The target is isopentenyl-diphosphate delta-isomerase from Sphingobacterium.

Target sequence: MIVEEYVILVDQDDREIGEMEKQEAHLQNKKHRAFSVFLLDASGNIILQQRADSKYHSPGLWTNACCGHPRPKESTIDAAKRRTFEELAIHIDIEEILQLSYEEELDNGLWENEYDHIFVGRYNQEISNPNPEEVKNLKYIPKEELERDLAENPENYTFWFKLIFPKIKQYLA

Starting minibinder sequence: NLVRRRIIATLFYLLMQPNPSKEDWQALIDDTEAELARPGLSDEDRRAFEVALRISRRNYEKAQ

Predicted complex (target, then binder):
């Protein structure tokens, strides 16, 4: 099955410089626009997803509520809402709080080279119908417990979660 | 380039499988090496095949 999905290529300042098919961008280490969504529940617990076992890298690892890429001509916030609905079957209100760039070679030899837009939101209802093709499991975890688990079991989390969470945890009241 | 797209698509397909075999990886390695050996390869195609080959060999070493 060949389903082409394009990403927005960017320079170090998030200026759009082109577009490229997603798999090729990761293969060739091309910087592209991305988003990360962090969600809190009514009690202030952080909502994590466990990546499905079928993901091409970091299968079965825990991470923030949703990650992904805007398509060409798609705003980053619209992409964040679209993917969160596709993965978790929920509609969210979110706010962009931070932007950061990272470049990392993965254990399989592919690259993550992203200009990442980080969004935070609150979701106070039950997430009852996550997409099993994308999400293996969900976890609601108090911030202090998450900090301990990251310190004790860092191998259970994606590299970008470990990079991003310390920089944004003050925004997760 | 259709050949480049096919090799990239096959690479990602194998990366998404739970336990691809050494035989699966070897087949992709062989195809990629054949393409790298062709005359008249563009710089863009050569770079993509070289990266695909490196990743395939790395995963071959990990496979059963």
């Amino acid at each position: 099955m060949i389903v082409e999905e394009y990403v927005i290529l960017v320079d170090q300042d998030d200026r759009e410089i082109g577009e490229m098919e997603k798999q090729e961008a990761h293969l060739q280490n091309k910087k592209h626009r991305a988003f990360s969504v962090f969600l809190l529940d009514a009690s202030g617990n952080i909502i994590l997803q466990q990546r499905a076992d079928s993901k091409y890298h970091s299968p079965g690892l825990w991470t923030n509520a949703c990650c992904g890429h805007p398509r060409p001509k798609e705003s980053t916030i619209d992409a964040a809402k679209r993917r969160t609905f596709e993965e978790l079957a929920i509609h969210i209100d979110i706010e962009e709080i931070l932007q950061l760039s990272y470049e990392e070679e993965l254990d399989n030899g592919l690259w993550e080279n992203e200009y990442d837009h980080i969004f935070v939101g609150r979701y106070n209802q039950e997430i009852s119908n996550p997409n099993p093709e994308e999400v293996k499991n969900l976890k609601y975890i108090p911030k202090e417990e998450l900090e301990r688990d990251l310190a004790e079991n860092p191998e259970n989390y994606t590299f970008w979660f470990k990079l991003i969470f310390p920089k944004i945890k003050q925004y997760l009241a | 380039n259709l050949v480049r797209r096919r090799i990239i698509a096959t690479l990602f397909y194998l990366l998404m499988q739970p336990n691809p075999s050494k035989e699966d990886w070897q087949a992709l390695i062989d195809d990629t090496e054949a393409e790298l050996a062709r005359p008249g390869l563009s710089d863009e195609d050569r770079r993509a095949f070289e990266v695909a080959l490196r990743i395939s060999r790395r995963n071959y070493e990990k496979a059963q």

All structures and binding outcomes here are computed predictions rather than measurements.

## Design 1: N59→H

N59→H, in helix 3 of the binder, has a neutral predicted influence on binding. The asparagine only grazes target N108, a loop residue, whereas histidine rests against it and forms a hydrogen bond to its backbone. The closer contact brings no evident advantage, perhaps because a hydrogen bond between proteins must first displace bonds to water. The starting sequence remains the baseline, the best design so far and the one against which each replacement is judged.

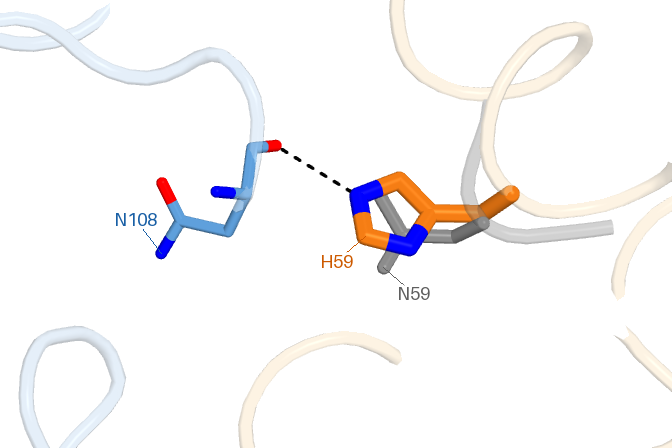
N59→H beside target N108, with the old side chain in gray, the new one in orange and the target in blue. Throughout, dashed lines are the polar contacts of just the one model drawn; the text goes by what most predictions agree on, which may be fewer bonds.

## Design 2: I8→Y

I8→Y seems to diminish predicted affinity. From helix 1, the isoleucine lies against E24 and L27 in a helix of the target. Tyrosine brings a larger, rigid ring with a polar tip, which may be hard to fit between the helices. The variant cannot be placed reliably on the target, so its contacts are unknown. The baseline keeps I8.

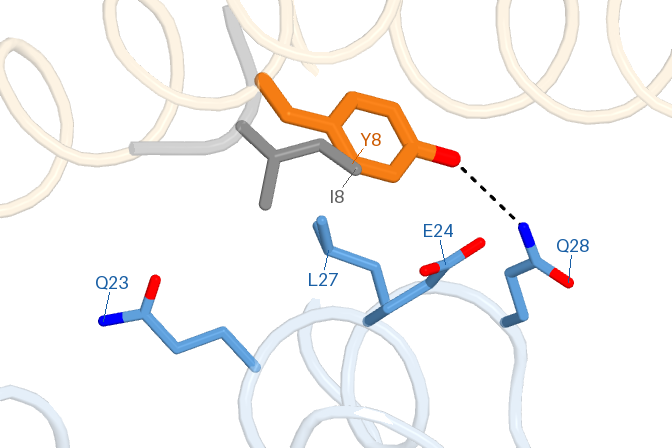
I8→Y with target Q23, E24, L27 and Q28.

## Design 3: V51→F

The V51→F variant is predicted to bind less tightly than the baseline. Valine, in helix 3, makes a nonpolar contact with target L27. Phenylalanine is also nonpolar, so its bulk or shape is the likelier difficulty, although there is no dependable model of the new complex to confirm this. Valine stays.

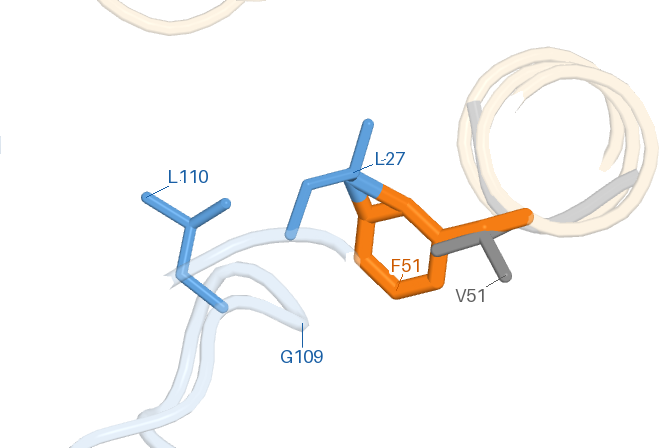
V51→F with target L27, G109 and L110.

## Design 4: L15→R

Against the target, L15→R is expected to make a worse binder. This helix 1 leucine meets L110 on a target strand, pairing one hydrocarbon side chain with another. How the arginine variant would sit is uncertain, but a charged group is plausibly a poor partner for that hydrophobic surface. The replacement is dropped.

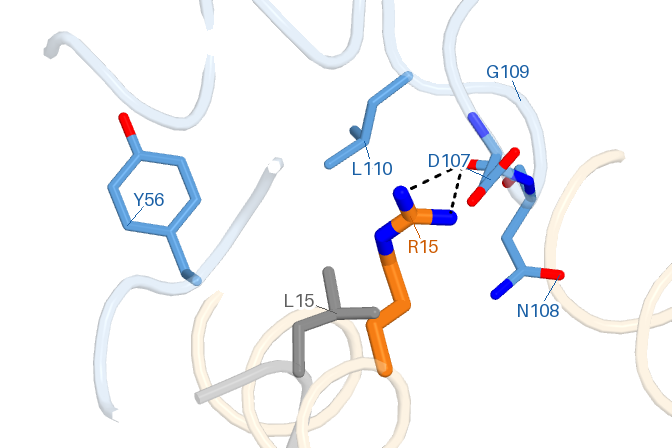
L15→R with target Y56 and the stretch from D107 to L110.

## Design 5: F12→L

F12→L, in helix 1, is predicted to disfavor binding. The phenylalanine touches target Q23, Y56 and L110, bridging a helix, a loop and a strand. Leucine keeps the hydrophobic character but lacks the broad, flat ring, and may be unable to span these surfaces. Its own contacts are unresolved, and the baseline retains F12.

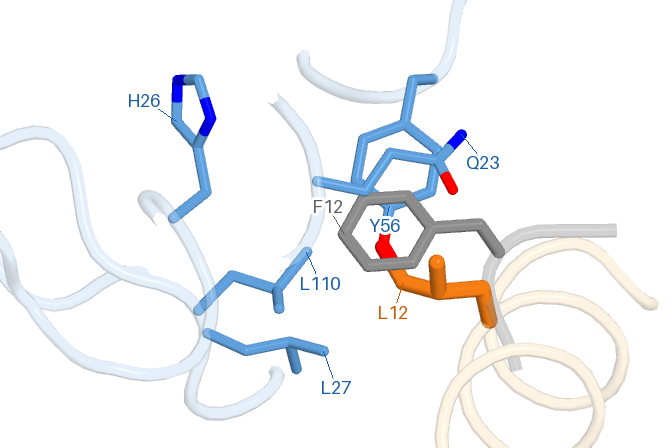
F12→L with target Q23, H26, L27, Y56 and L110.

## Design 6: I8→L

I8→L appears to lower computed affinity. Leucine has the same atoms as isoleucine but branches one carbon farther from the backbone. No reliable bound arrangement emerges for it. Since size is unchanged, the result suggests that the fit against target E24 and L27 depends on isoleucine's particular shape. The baseline is unchanged.

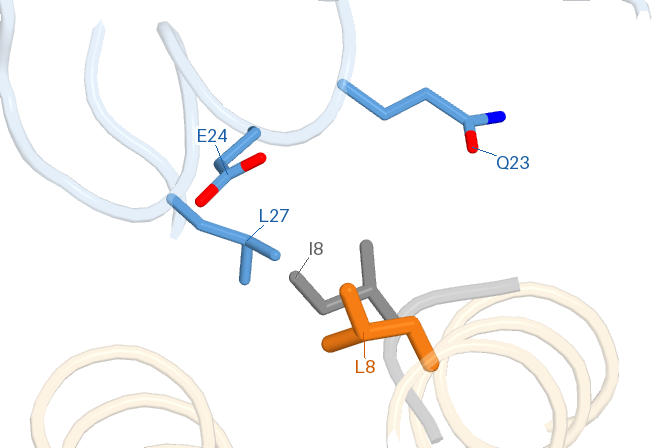
I8→L with target Q23, E24 and L27.

## Design 7: I8→A

The I8→A variant is modelled as binding less tightly than the baseline. A lone methyl group probably cannot cover target E24 and L27 as isoleucine does, though the variant's position on the target is uncertain. Larger, equal-sized and smaller side chains have now all fared worse here, and I8 is kept.

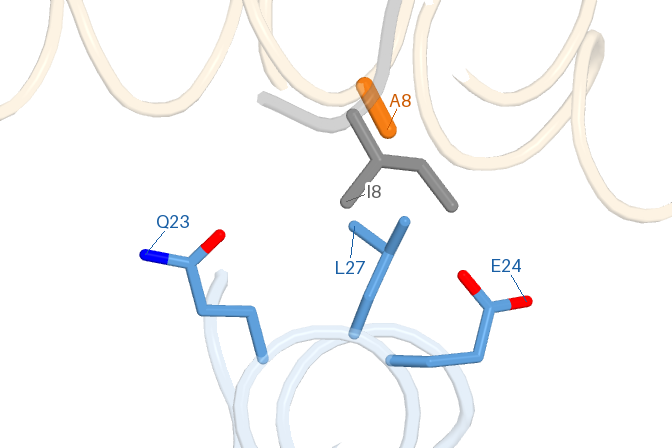
I8→A with target Q23, E24 and L27.

## Design 8: I55→A

I55→A makes for a better predicted binder. Both side chains reach from helix 3 to target G109. With alanine, further contacts appear elsewhere: binder L11 meets target L27, and binder N59 hydrogen-bonds to the backbone of target N108.

Glycine has no side chain, so whatever faces it lies almost against the target's backbone. A reasonable inference is that isoleucine holds the surfaces apart while alanine lets them settle together. This design becomes the baseline.

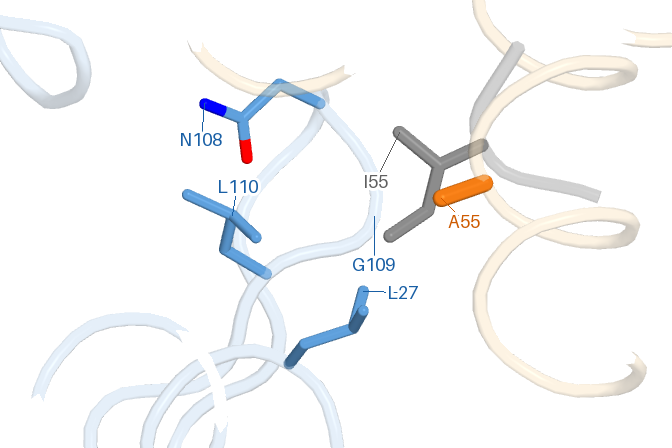
I55→A with target L27, N108, G109 and L110.

## Design 9: M16→W

M16→W, in helix 1, is computed to have a neutral effect on binding. Tryptophan lies against target Y56, as methionine does. Elsewhere, binder V51 gains contact with target Q28, and binder R58 hydrogen-bonds to the backbone of target D107, yet these additions do not show in the outcome. The site beside this target loop seems to tolerate a larger hydrophobic group. The baseline keeps M16.

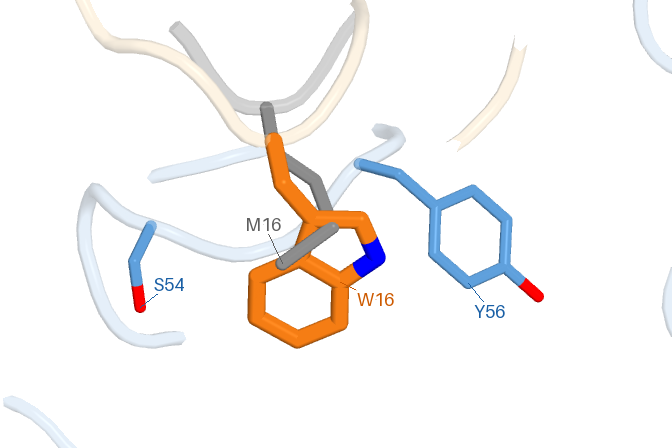
M16→W with target S54 and Y56.

## Design 10: F12→H

F12→H seems to reduce predicted affinity sharply. Histidine preserves a flat ring, but one that is smaller and more polar, and the variant yields no trustworthy complex. Placing ring nitrogens where phenylalanine meets target Q23, Y56 and L110 may strip them of water without supplying new partners. Aromatic character alone appears insufficient, and F12 stays.

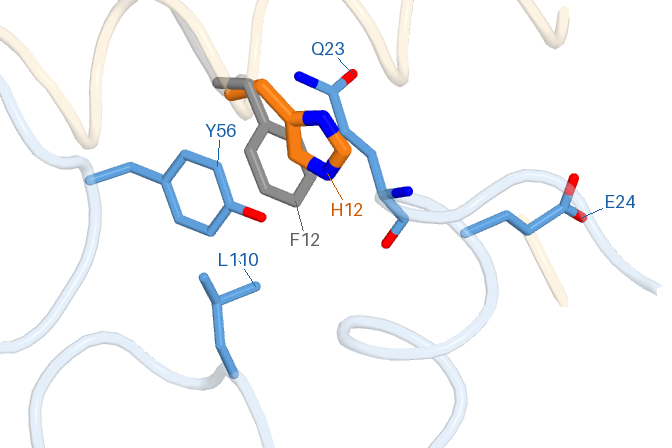
F12→H laid onto the baseline's pose, with target Q23, E24, Y56 and L110.

## Design 11: L11→Y

The L11→Y variant is expected to bind about as tightly as the baseline. Tyrosine preserves this helix 1 position's contact with target L27 and adds a hydrogen bond to the backbone of target N108. Binder E44 is no longer near the similarly charged target E24, but binder A55 loses touch with target G109. The gains and the loss may offset each other. L11 is retained.

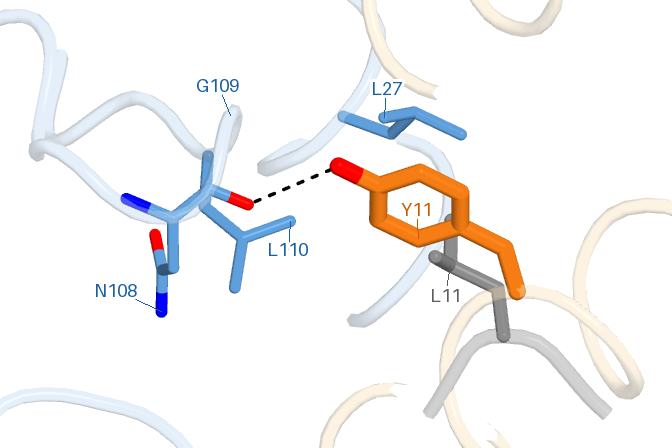
L11→Y with target L27, N108, G109 and L110.

## Design 12: V51→M

Against the target, V51→M is predicted to make a far better binder. Where valine reaches only target L27, methionine also meets Q28 on the same helix and W111 on a strand. Binder R47 comes to rest against target Q28 as well.

Methionine is long, unbranched and flexible, so it can plausibly follow a surface that valine cannot reach and a rigid phenylalanine cannot fit. The new baseline carries both A55 and M51.

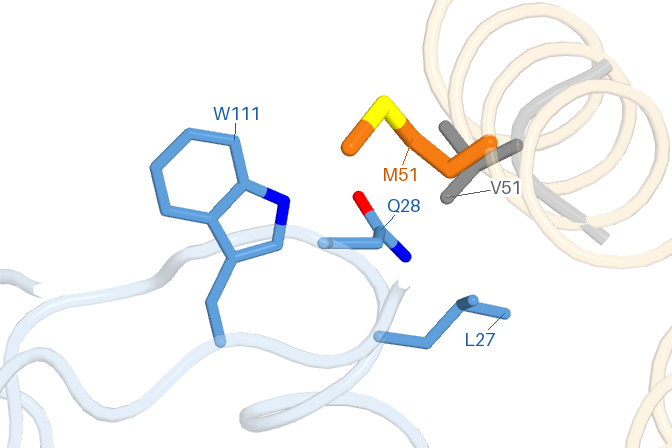
V51→M with target L27, Q28 and W111.

## Design 13: R54→K

R54→K, in helix 3, neither favors nor disfavors predicted binding. Arginine forms a salt bridge with E105 on a target strand, and lysine preserves it. Either positively charged side chain seems able to serve here, with no special need for arginine's forked guanidinium group. The baseline keeps R54.

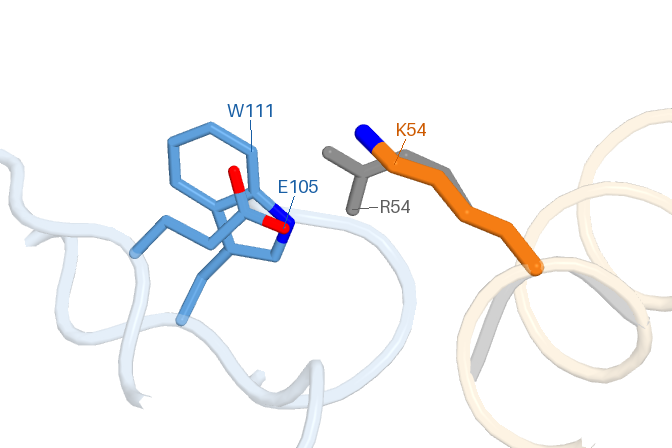
R54→K with target E105 and W111.

## Design 14: R47→Q

R47→Q appears to leave computed affinity intact. The helix 3 arginine lies along target Q28 and hydrogen-bonds to its side chain and backbone, but also sits near the positive charge of target K30. Glutamine only brushes Q28, and binder M51 loses contact with target W111. Relief from charge repulsion may compensate for the lost contacts, or those contacts may contribute little. R47 remains.

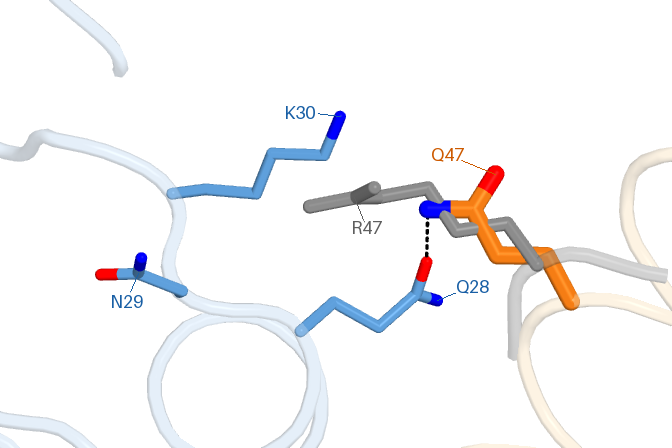
R47→Q with target Q28, N29 and K30.

## Design 15: F12→H

The F12→H variant, now built with M51 present, is predicted to bind far less tightly than the baseline. Again, no credible arrangement replaces the one in which phenylalanine joins target Q23, Y56 and L110. Improved packing from helix 3 apparently cannot make up for disturbing this part of helix 1. The replacement is set aside.

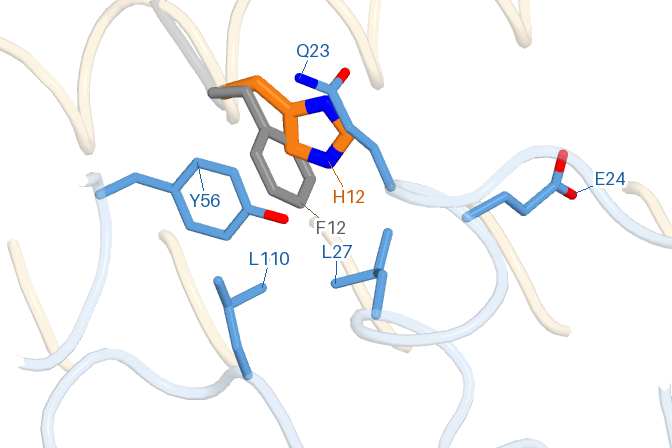
F12→H overlaid on the baseline's pose, with target Q23, E24, L27, Y56 and L110.

## Design 16: M51→F

M51→F makes for a much worse binder in the prediction. Methionine fits against target L27, Q28 and W111, while the phenylalanine variant cannot be positioned with any certainty. Phenylalanine has now lost to both valine and methionine, which supports the inference that this space accepts a nonpolar chain more readily than a broad ring. M51 is kept.

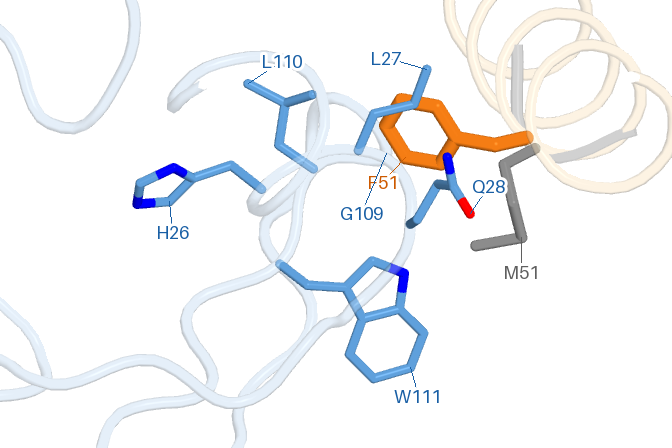
M51→F laid onto the baseline's pose, with target H26 to Q28 and G109 to W111.

## Design 17: F12→N

F12→N is computed to disfavor binding strongly. Asparagine is short and polar, and probably replaces little of the surface that phenylalanine offers to target Q23, Y56 and L110. Its actual contacts cannot be assigned. Together with the leucine and histidine results, this suggests a need for both breadth and hydrophobicity. The baseline retains F12.

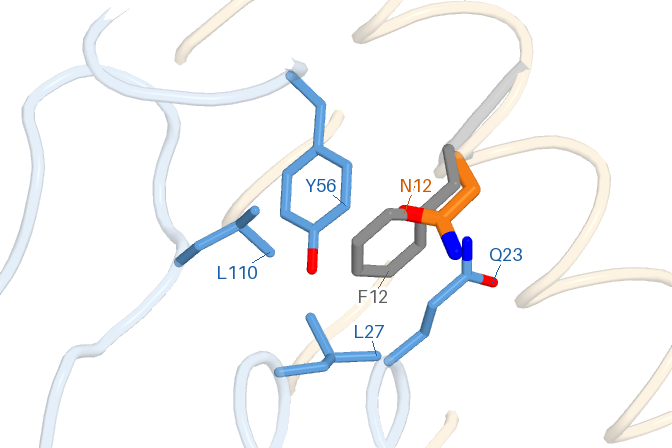
F12→N overlaid on the baseline's pose, with target Q23, L27, Y56 and L110.

## Design 18: A48→T

A48→T seems to leave predicted affinity about the same. The helix 3 alanine makes only glancing contact with target E24, L27 and Q28. Threonine adds a hydroxyl group and hydrogen-bonds to target E24 and Q28, but binder I8 loses its contact with target L27, as does binder M51 with target Q28. Polar bonds appear to come at the expense of packing. A48 stays.

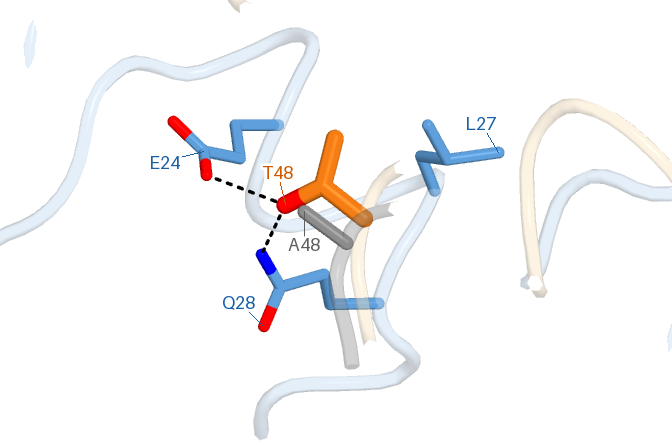
A48→T with target E24, L27 and Q28.

## Design 19: R58→I

The R58→I variant is predicted to bind more tightly than the baseline. Arginine reaches from helix 3 to form a salt bridge with target E105. Isoleucine gives this up and instead nestles against target N108.

Because binder R54 already pairs with target E105, the extra charge may add little, while a compact side chain can bury surface with less loss of flexibility. R58→I is carried forward.

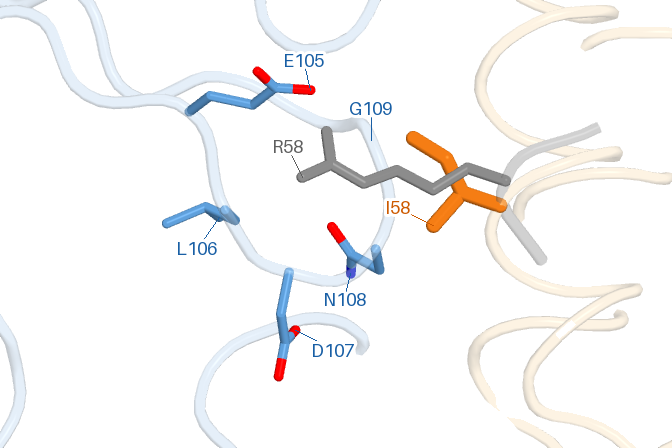
R58→I with the target stretch from E105 to G109.

## The resulting binder

Design 19 is the best overall. It combines V51→M, I55→A and R58→I, and is predicted to bind far better than the starting sequence, with a confidently modelled interface.

Final sequence: NLVRRRIIATLFYLLMQPNPSKEDWQALIDDTEAELARPGLSDEDRRAFEMALRASRINYEKAQ

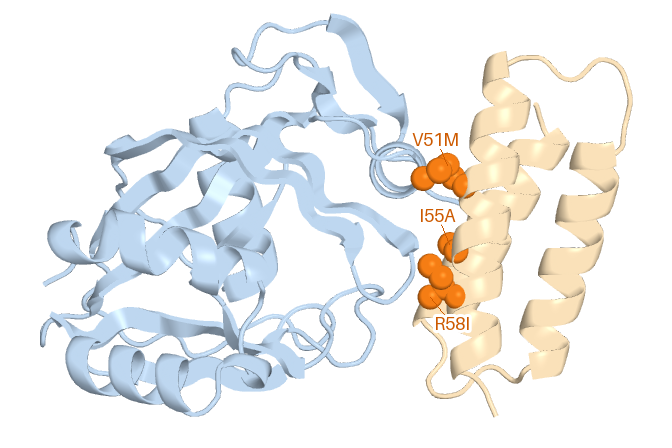
The whole final complex, with the target in pale blue, the binder in pale orange and the side chains that differ from the start as orange spheres.

## What this target wants from a binder

The predictions favor a closely fitted hydrophobic center. On binder helix 1, this means isoleucine at position 8 against target E24 and L27, and phenylalanine at position 12 among target Q23, Y56 and L110. Leucine is preferred to arginine at position 15, beside target L110. Binder positions 11 and 16 are more permissive, accepting tyrosine and tryptophan respectively.

On helix 3, they favor flexible methionine at position 51 against target L27 and Q28, small alanine at position 55 opposite target G109, and nonpolar isoleucine at position 58 against target N108.

Around this center, binder R4, R5 and R54 form salt bridges with target E24, E4 and E105 respectively. Lysine serves equally at position 54, while the other two are untested. Extra hydrogen bonds from binder positions 11, 48 and 59 bring no clear predicted gain as individual replacements.

The predictions argue most strongly against polar residues at binder position 12 and phenylalanine at 51. They also disfavor leucine at 12, reshaping position 8, a positive charge at 15 and the bulk of isoleucine at 55.